# Nanobody variants against a Roadblock/LC7 domain-containing protein

The target, a Roadblock/LC7 domain-containing protein from Alphaproteobacteria: MTSDIQTTDTVDAILELSSDIRYVAVRLDGNLSMKQRDGLSDASASESDHYEEILVNPTLLTLAAARGNIDCGGLKFLVVGYGNFQQLVVPVPNGHASVCVPYGVECTSFVSAIYRLCCAAST

The starting nanobody, numbered sequentially along its chain: EVQLVESGGRLVRTGGSLRLSCAASGFTFSTYNMGWFRQAPGKEREVVAAINWDASGSWHADFVKGRFTISRDNAKNTVYLQMNSLKPEDTAVYYCAAAYYFAGRSGERVLYWGQGTQVTVSS

Here is the predicted structure of the unmutated complex.
Amino acid sequence: MTSDIQTTDTVDAILELSSDIRYVAVRLDGNLSMKQRDGLSDASASESDHYEEILVNPTLLTLAAARGNIDCGGLKFLVVGYGNFQQLVVPVPNGHASVCVPYGVECTSFVSAIYRLCCAAST
Amino acid sequence: EVQLVESGGRLVRTGGSLRLSCAASGFTFSTYNMGWFRQAPGKEREVVAAINWDASGSWHADFVKGRFTISRDNAKNTVYLQMNSLKPEDTAVYYCAAAYYFAGRSGERVLYWGQGTQVTVSS
Repeated sequence: MTSDIQTTDTVDAILELSSDIRYVAVRLDGNLSMKQRDGLSDASASESDHYEEILVNPTLLTLAAARGNIDCGGLKFLVVGYGNFQQLVVPVPNGHASVCVPYGVECTSFVSAIYRLCCAAST
Repeated sequence: EVQLVESGGRLVRTGGSLRLSCAASGFTFSTYNMGWFRQAPGKEREVVAAINWDASGSWHADFVKGRFTISRDNAKNTVYLQMNSLKPEDTAVYYCAAAYYFAGRSGERVLYWGQGTQVTVSS
């Protein structure tokens, strides 16, 4: 069972990967931790972040994995282009992580590090 | 018709070992992530372990880490749970589950459930 402390530590570690990361959510084994970088004027409300990580991202990951597992080698990540930012979503065996970055950032460069950090927390 | 049929549950003494099997039919087994859940009397169902569709990654809950191992054989449409060093608190009905995304303790996005197999660990 992954604890709240483990997901909080993982969120902090992901946030430290780059100053470009504006928001991190980690959901492992039903435990959700979220953190926003201070001072962002376009930060979302905590209720919409919860909706995103409990409903939206799991649904997107489910649909894409169903497709990718057939003959595309599985799903490694999603990038969702919202009007104000990009969101990178990375699936792991017991959940997912998501990060928001500004446009112009090569966010897929974070995929491997995010995956490793989430898997280390789950061990 | 989709079926997941667990087997191997029985009475064992503390410190004993069991191997659970789950035979799948009626769907393309090799495209689903698979998991084991358990439910003890008077408790909520909880995730025990999960394994990716291609067996490239797996996860085990902290309360079973080092004692239980999930594995799968896609040629046989079967997922396994090797259970070692069993304790009385492992007494539960064990369920096989198929999904594309596992993150919740209760299996909120599980698409198919097995009927369960009873494991009882005596002192």

Nothing was measured; all structures and effects on binding are computed predictions.

## CDR3 and its neighbours

Let's start with Y100Q, which was predicted to hurt binding severely. In the parent sequence, Tyr100 of CDR3 lay against the target's helical residues Thr62, Ala65 and Ala66. The variant could not be placed reliably, but such small side chains offer a shallow surface that probably suits a flat ring better than a flexible amide.

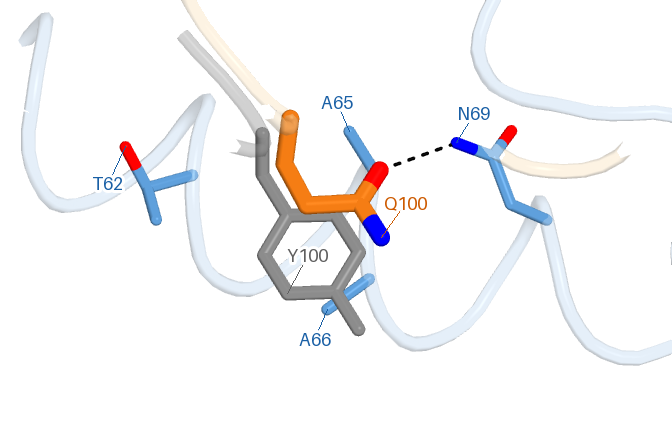
Y100Q, with the old side chain gray, the new one orange, and target residues Thr62, Ala65, Ala66 and Asn69 blue. Each close-up shows one of several predicted models, with close polar atoms joined by dashes; the text counts only contacts that most of the models share.

The Y100R variant was expected to bind far less avidly than the parent sequence. Its pose was uncertain too. Arginine has ample reach, but the threonine and alanines under the old ring offer no counter-charge.

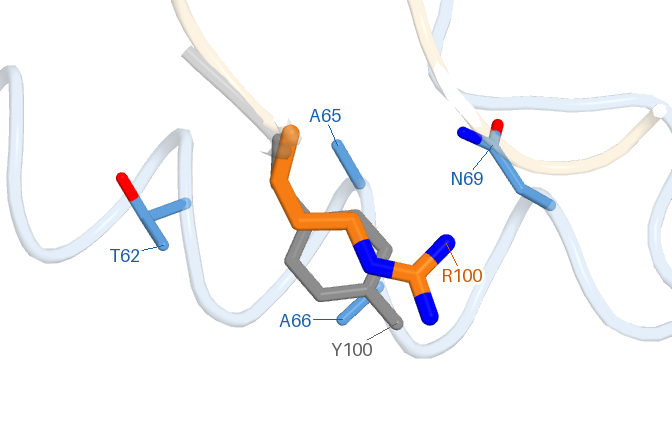
Y100R beside target Thr62, Ala65, Ala66 and Asn69.

Had S58V and Y101T been adopted, the predicted hold would have been much weaker. Binder Ser58 only grazed target Pro93, whereas Tyr101 nestled against target Pro58, Leu61, Gly95 and His96 and hydrogen-bonded to that histidine. Losing the ring seems the likelier cause, though paired edits and an unresolved pose leave that open.

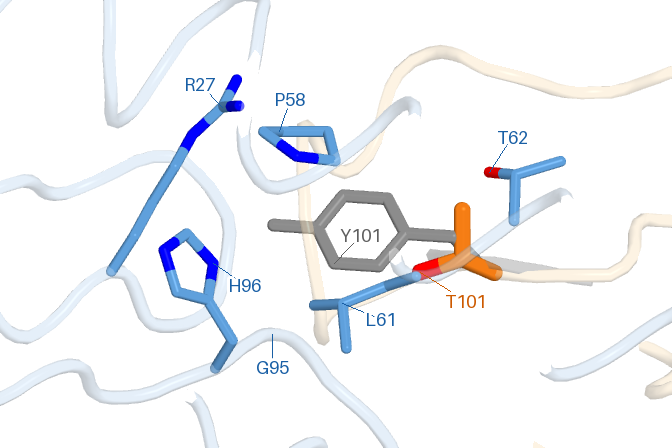
Y101T laid onto the parent pose, with target Pro58, Leu61, Gly95 and His96.

Consider E108W, which badly damaged modelled binding. Binder Glu108 had formed a salt bridge with Arg27 on a target strand. Tryptophan removed the charge and added considerable bulk, and without a dependable structure I cannot say which mattered.

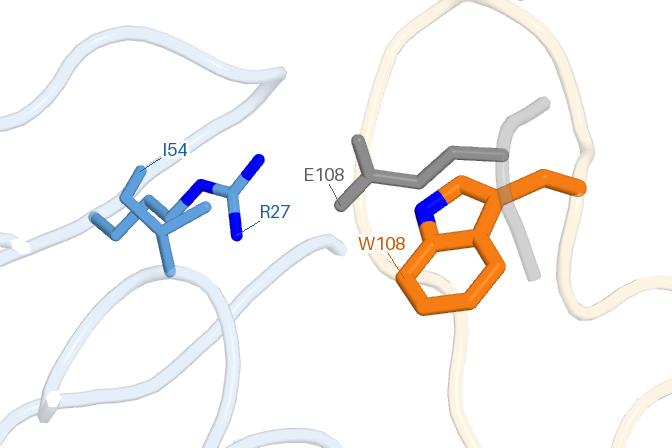
E108W near target Arg27 and Ile54.

The Y100L variant was expected to bind less avidly than the parent sequence. It had no settled pose, but the penalty was milder than for glutamine or arginine, suggesting that hydrophobicity supplies part of what the target's Thr62, Ala65 and Ala66 patch needs.

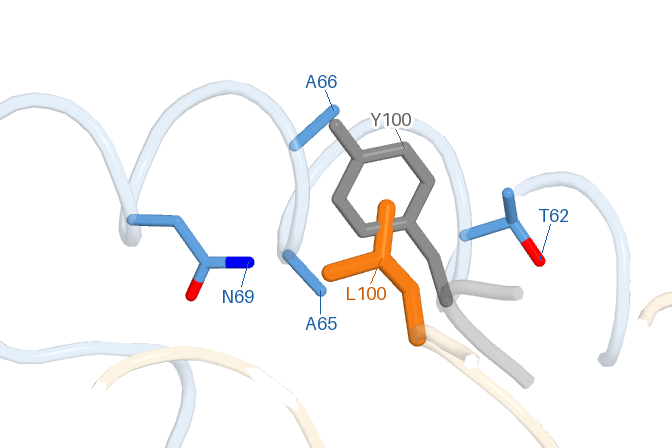
Y100L beside target Thr62, Ala65, Ala66 and Asn69.

## The CDR2 aromatics and the middle of CDR3

With W59R and A103R, the computed grip became far weaker. Binder Trp59 had rested against target Asp29, Asn94 and Ser122, while Ala103 shared a backbone hydrogen bond with target Gly30. One might expect arginine to pair with Asp29, but no convincing complex emerged, and neither edit can be blamed alone.

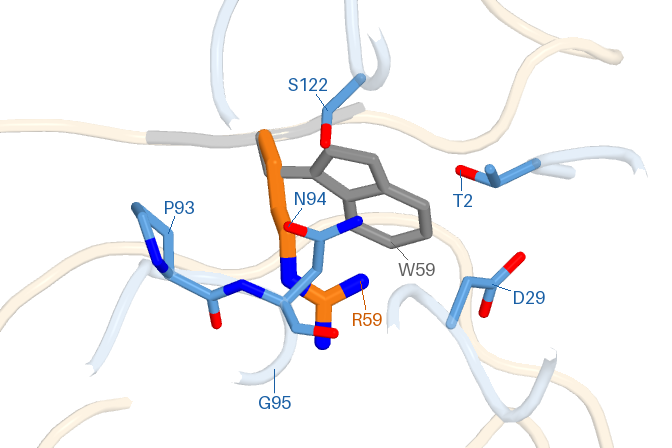
W59R superimposed on the parent pose, with target Asp29, Asn94 and Ser122.

Take W53S, predicted to hurt binding greatly. Trp53 of CDR2 covered target Asn69, Gly73 and Gly74 and hydrogen-bonded to Asn69. Glycines leave backbone exposed for a broad indole to lie on. Serine presumably could not cover that surface, although the variant's geometry remained undetermined.

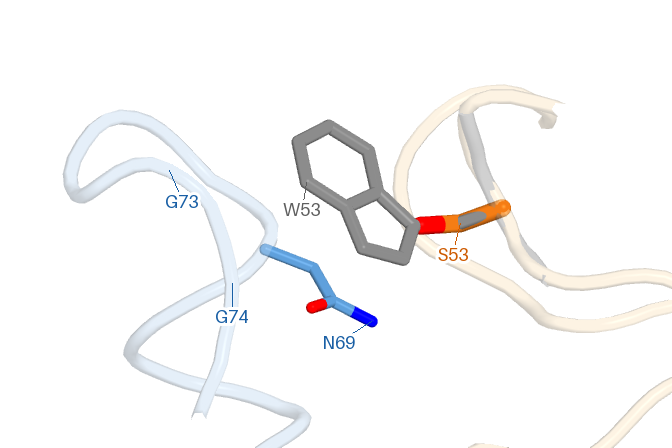
W53S laid onto the parent pose, with target Asn69, Gly73 and Gly74.

The A103K variant was predicted to bind much less avidly than the parent sequence. Binder Ala103 bonded to target Gly30 through its backbone, which lysine could in principle also do. I suspect there was little room for a long, charged side chain, but no trustworthy pose confirmed it.

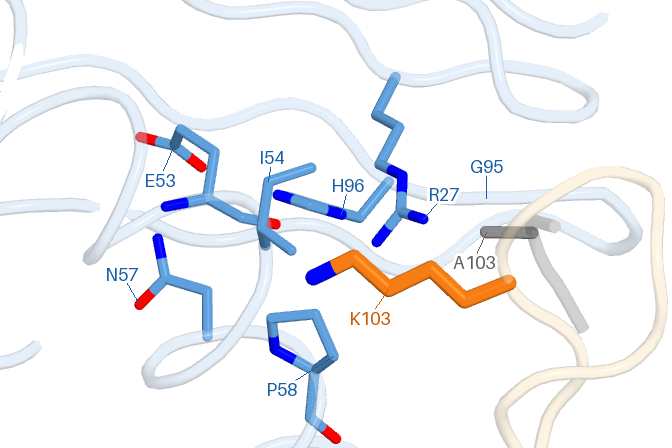
A103K overlaid on the parent pose, among target Arg27, Glu53, Ile54, Asn57 and His96.

Had W53S and Y100R been combined in the parent sequence, the expected hold would have been far weaker. The binder lost both the indole over target Gly73 and Gly74 and the ring on the helix, and could not be positioned with confidence. Each edit had been damaging alone, and neither rescued the other.

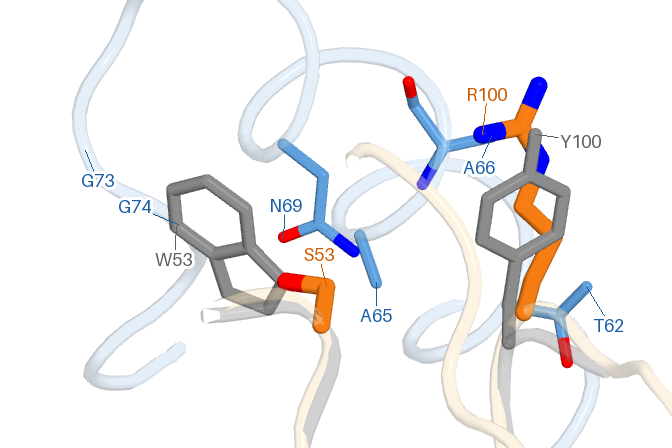
W53S and Y100R laid onto the parent pose, with target Thr62, Ala65, Ala66, Asn69, Gly73 and Gly74.

Let's turn to W53N, which hurt predicted binding, though less than serine had. An amide might preserve some polar contact with target Asn69, but the pose was too uncertain to tell. Neither small polar residue replaced tryptophan, which points to the value of its broad face.

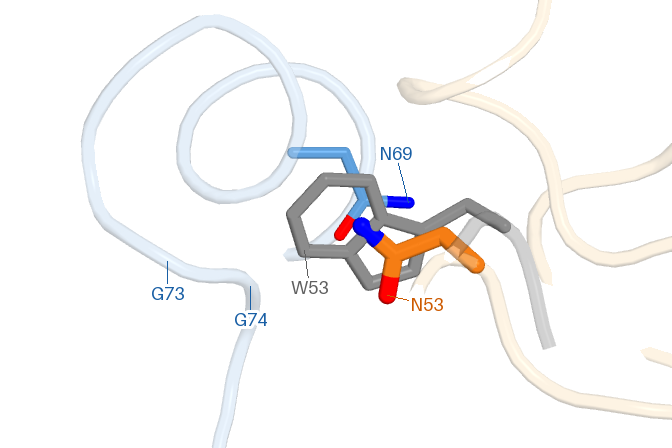
W53N near target Asn69, Gly73 and Gly74.

The Y101W variant was expected to bind far less avidly than the parent sequence. No reliable arrangement was found, and aromatic character alone was evidently insufficient. The larger indole may fit poorly beside target Pro58 and Leu61, or fail to reproduce tyrosine's hydrogen bond to His96.

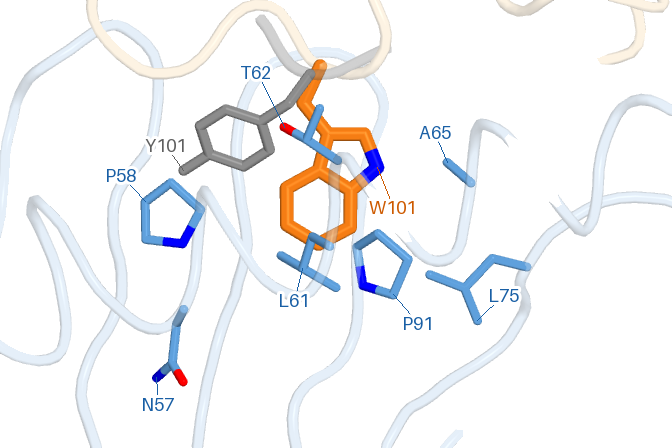
Y101W superimposed on the parent pose, with target Pro58, Leu61, Thr62 and Ala65.

With N33H and Y101H, the modelled hold was much weaker. Asn33 of CDR1 had merely brushed target Asn69, so suspicion falls on binder position 101, where histidine is shorter and more polar than tyrosine. The edits were not separated, however, and the new contacts could not be established.

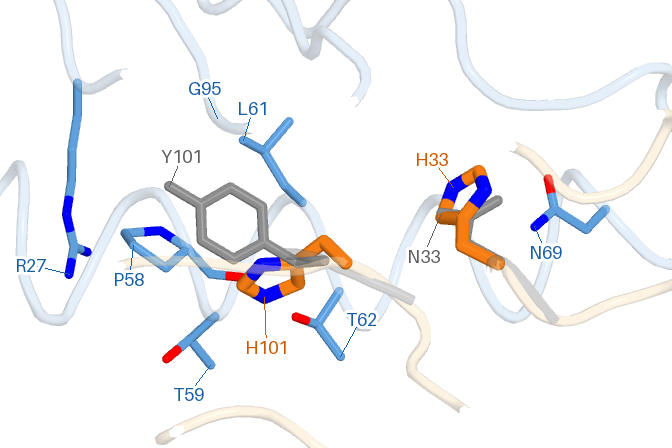
N33H and Y101H laid onto the parent pose, with target Pro58, Leu61, Asn69 and Gly95.

## Along the target's loops and helix

Now consider W59Y, which helped predicted binding and was carried into the parent sequence. Tyr59 kept tryptophan's packing against target Asp29, Asn94 and Ser122 and added a hydrogen bond to Asp29. Binder Arg105 also gained a bond to that aspartate's backbone. A ring tipped with a hydroxyl seems well matched to this polar patch.

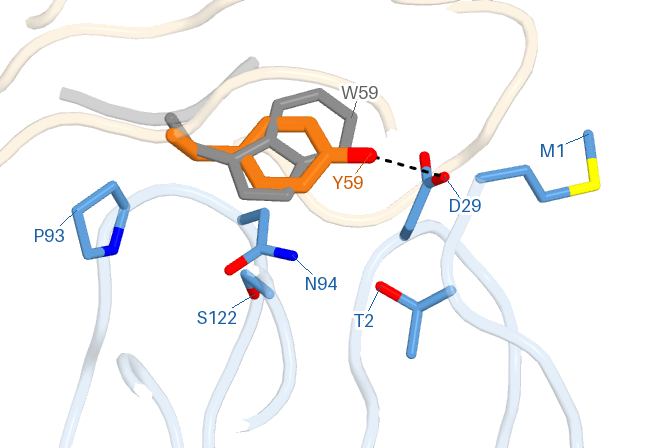
W59Y among target Asp29, Pro93, Asn94 and Ser122.

The A103G variant was predicted to bind more avidly than the parent sequence, and the edit was kept alongside W59Y. Glycine retained the backbone bond to target Gly30 but gave up the contact alanine made with target Arg27 in that parent. Also lost were the binder's Phe102 backbone bond to target Gly95, its Arg105 bond to target Asp29 and its Glu108 salt bridge to target Arg27. These losses do not explain the gain. Glycine may relieve crowding or backbone strain, which would fit the poor showing of the lysine- and arginine-bearing variants here.

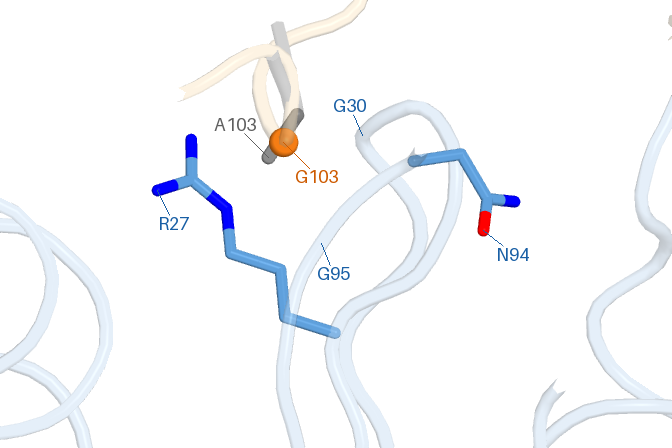
A103G near target Arg27, Gly30, Asn94 and Gly95.

Had Y100D been adopted, the predicted hold would have been far weaker. The variant had no well-defined pose. Aspartate is short and costly to strip of water, probably a poor exchange for a ring covering target Thr62, Ala65 and Ala66.

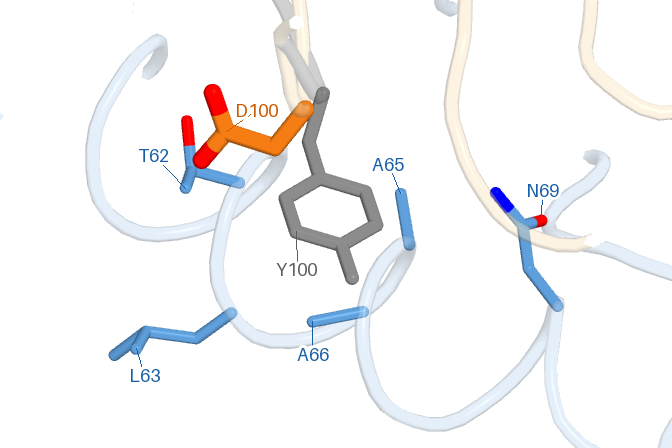
Y100D overlaid on the parent pose, with target Thr62, Ala65, Ala66 and Asn69.

Let's revisit Y100L, now on the parent sequence carrying W59Y and A103G: it again hurt computed binding. This time leucine could be placed, and it touched target Thr62, Ala65 and Ala66 just as tyrosine had. The list of partners therefore does not explain the loss; perhaps a flat ring covers them more fully than a branched chain.

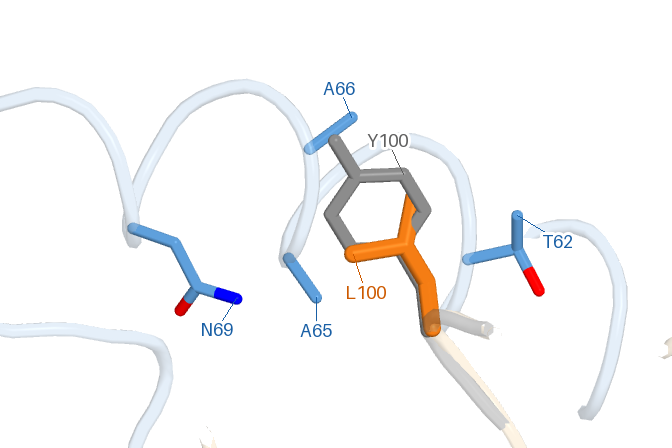
Y100L with target Thr62, Ala65, Ala66 and Asn69.

The variant combining S58T and L111D was predicted to bind more avidly than the parent sequence, and both edits were kept. Binder Thr58 only skimmed target Pro93, as serine had, and neither leucine nor aspartate at binder position 111 made lasting contact with the target. The contacts offer no explanation, and neither edit can take the credit alone.

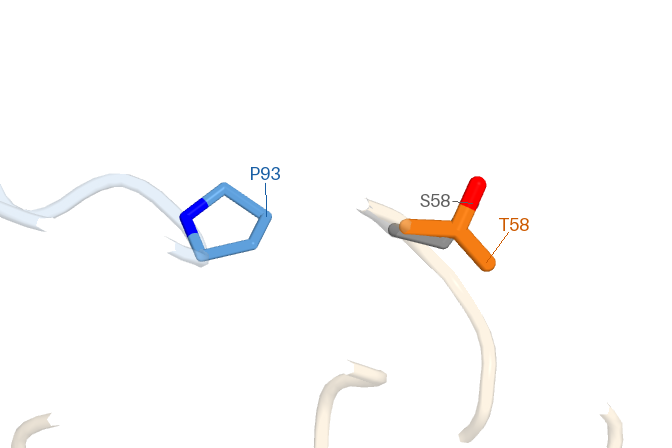
S58T beside target Pro93.

## The whole interface

The best design carried S58T, W59Y, A103G and L111D. Its interface was modelled with confidence, and it was predicted to bind far better than the start.

Its sequence: EVQLVESGGRLVRTGGSLRLSCAASGFTFSTYNMGWFRQAPGKEREVVAAINWDASGTYHADFVKGRFTISRDNAKNTVYLQMNSLKPEDTAVYYCAAAYYFGGRSGERVDYWGQGTQVTVSS

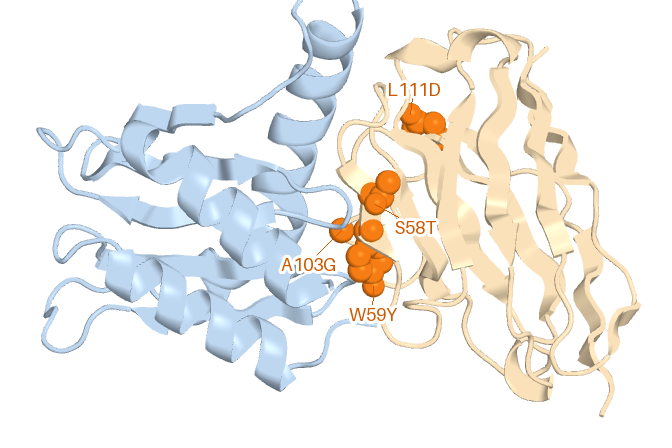
The final complex, with the target pale blue, the binder pale orange and the side chains that differ from the start as orange spheres.

The predictions favor a binder with particular aromatics in particular places: Trp53 over target Asn69, Gly73 and Gly74, Tyr100 on the helix at Thr62, Ala65 and Ala66, Tyr101 against Pro58, Leu61 and His96, and Tyr59 bonding to Asp29. At binder position 103 they favor glycine, whose backbone meets target Gly30. Thr58 and Asp111 are supported only as a pair. The binder's Thr31, Asp62, Lys65, Arg105 and Arg109 supplied further hydrogen bonds but were never varied.

On the binder, the predictions argue against small polar residues at 53, charged, polar or aliphatic replacements for Tyr100, a larger ring at 101 and long basic side chains at 103. Tryptophan at 108 is also disfavored, perhaps for its bulk, since the best design did without the Glu108 salt bridge.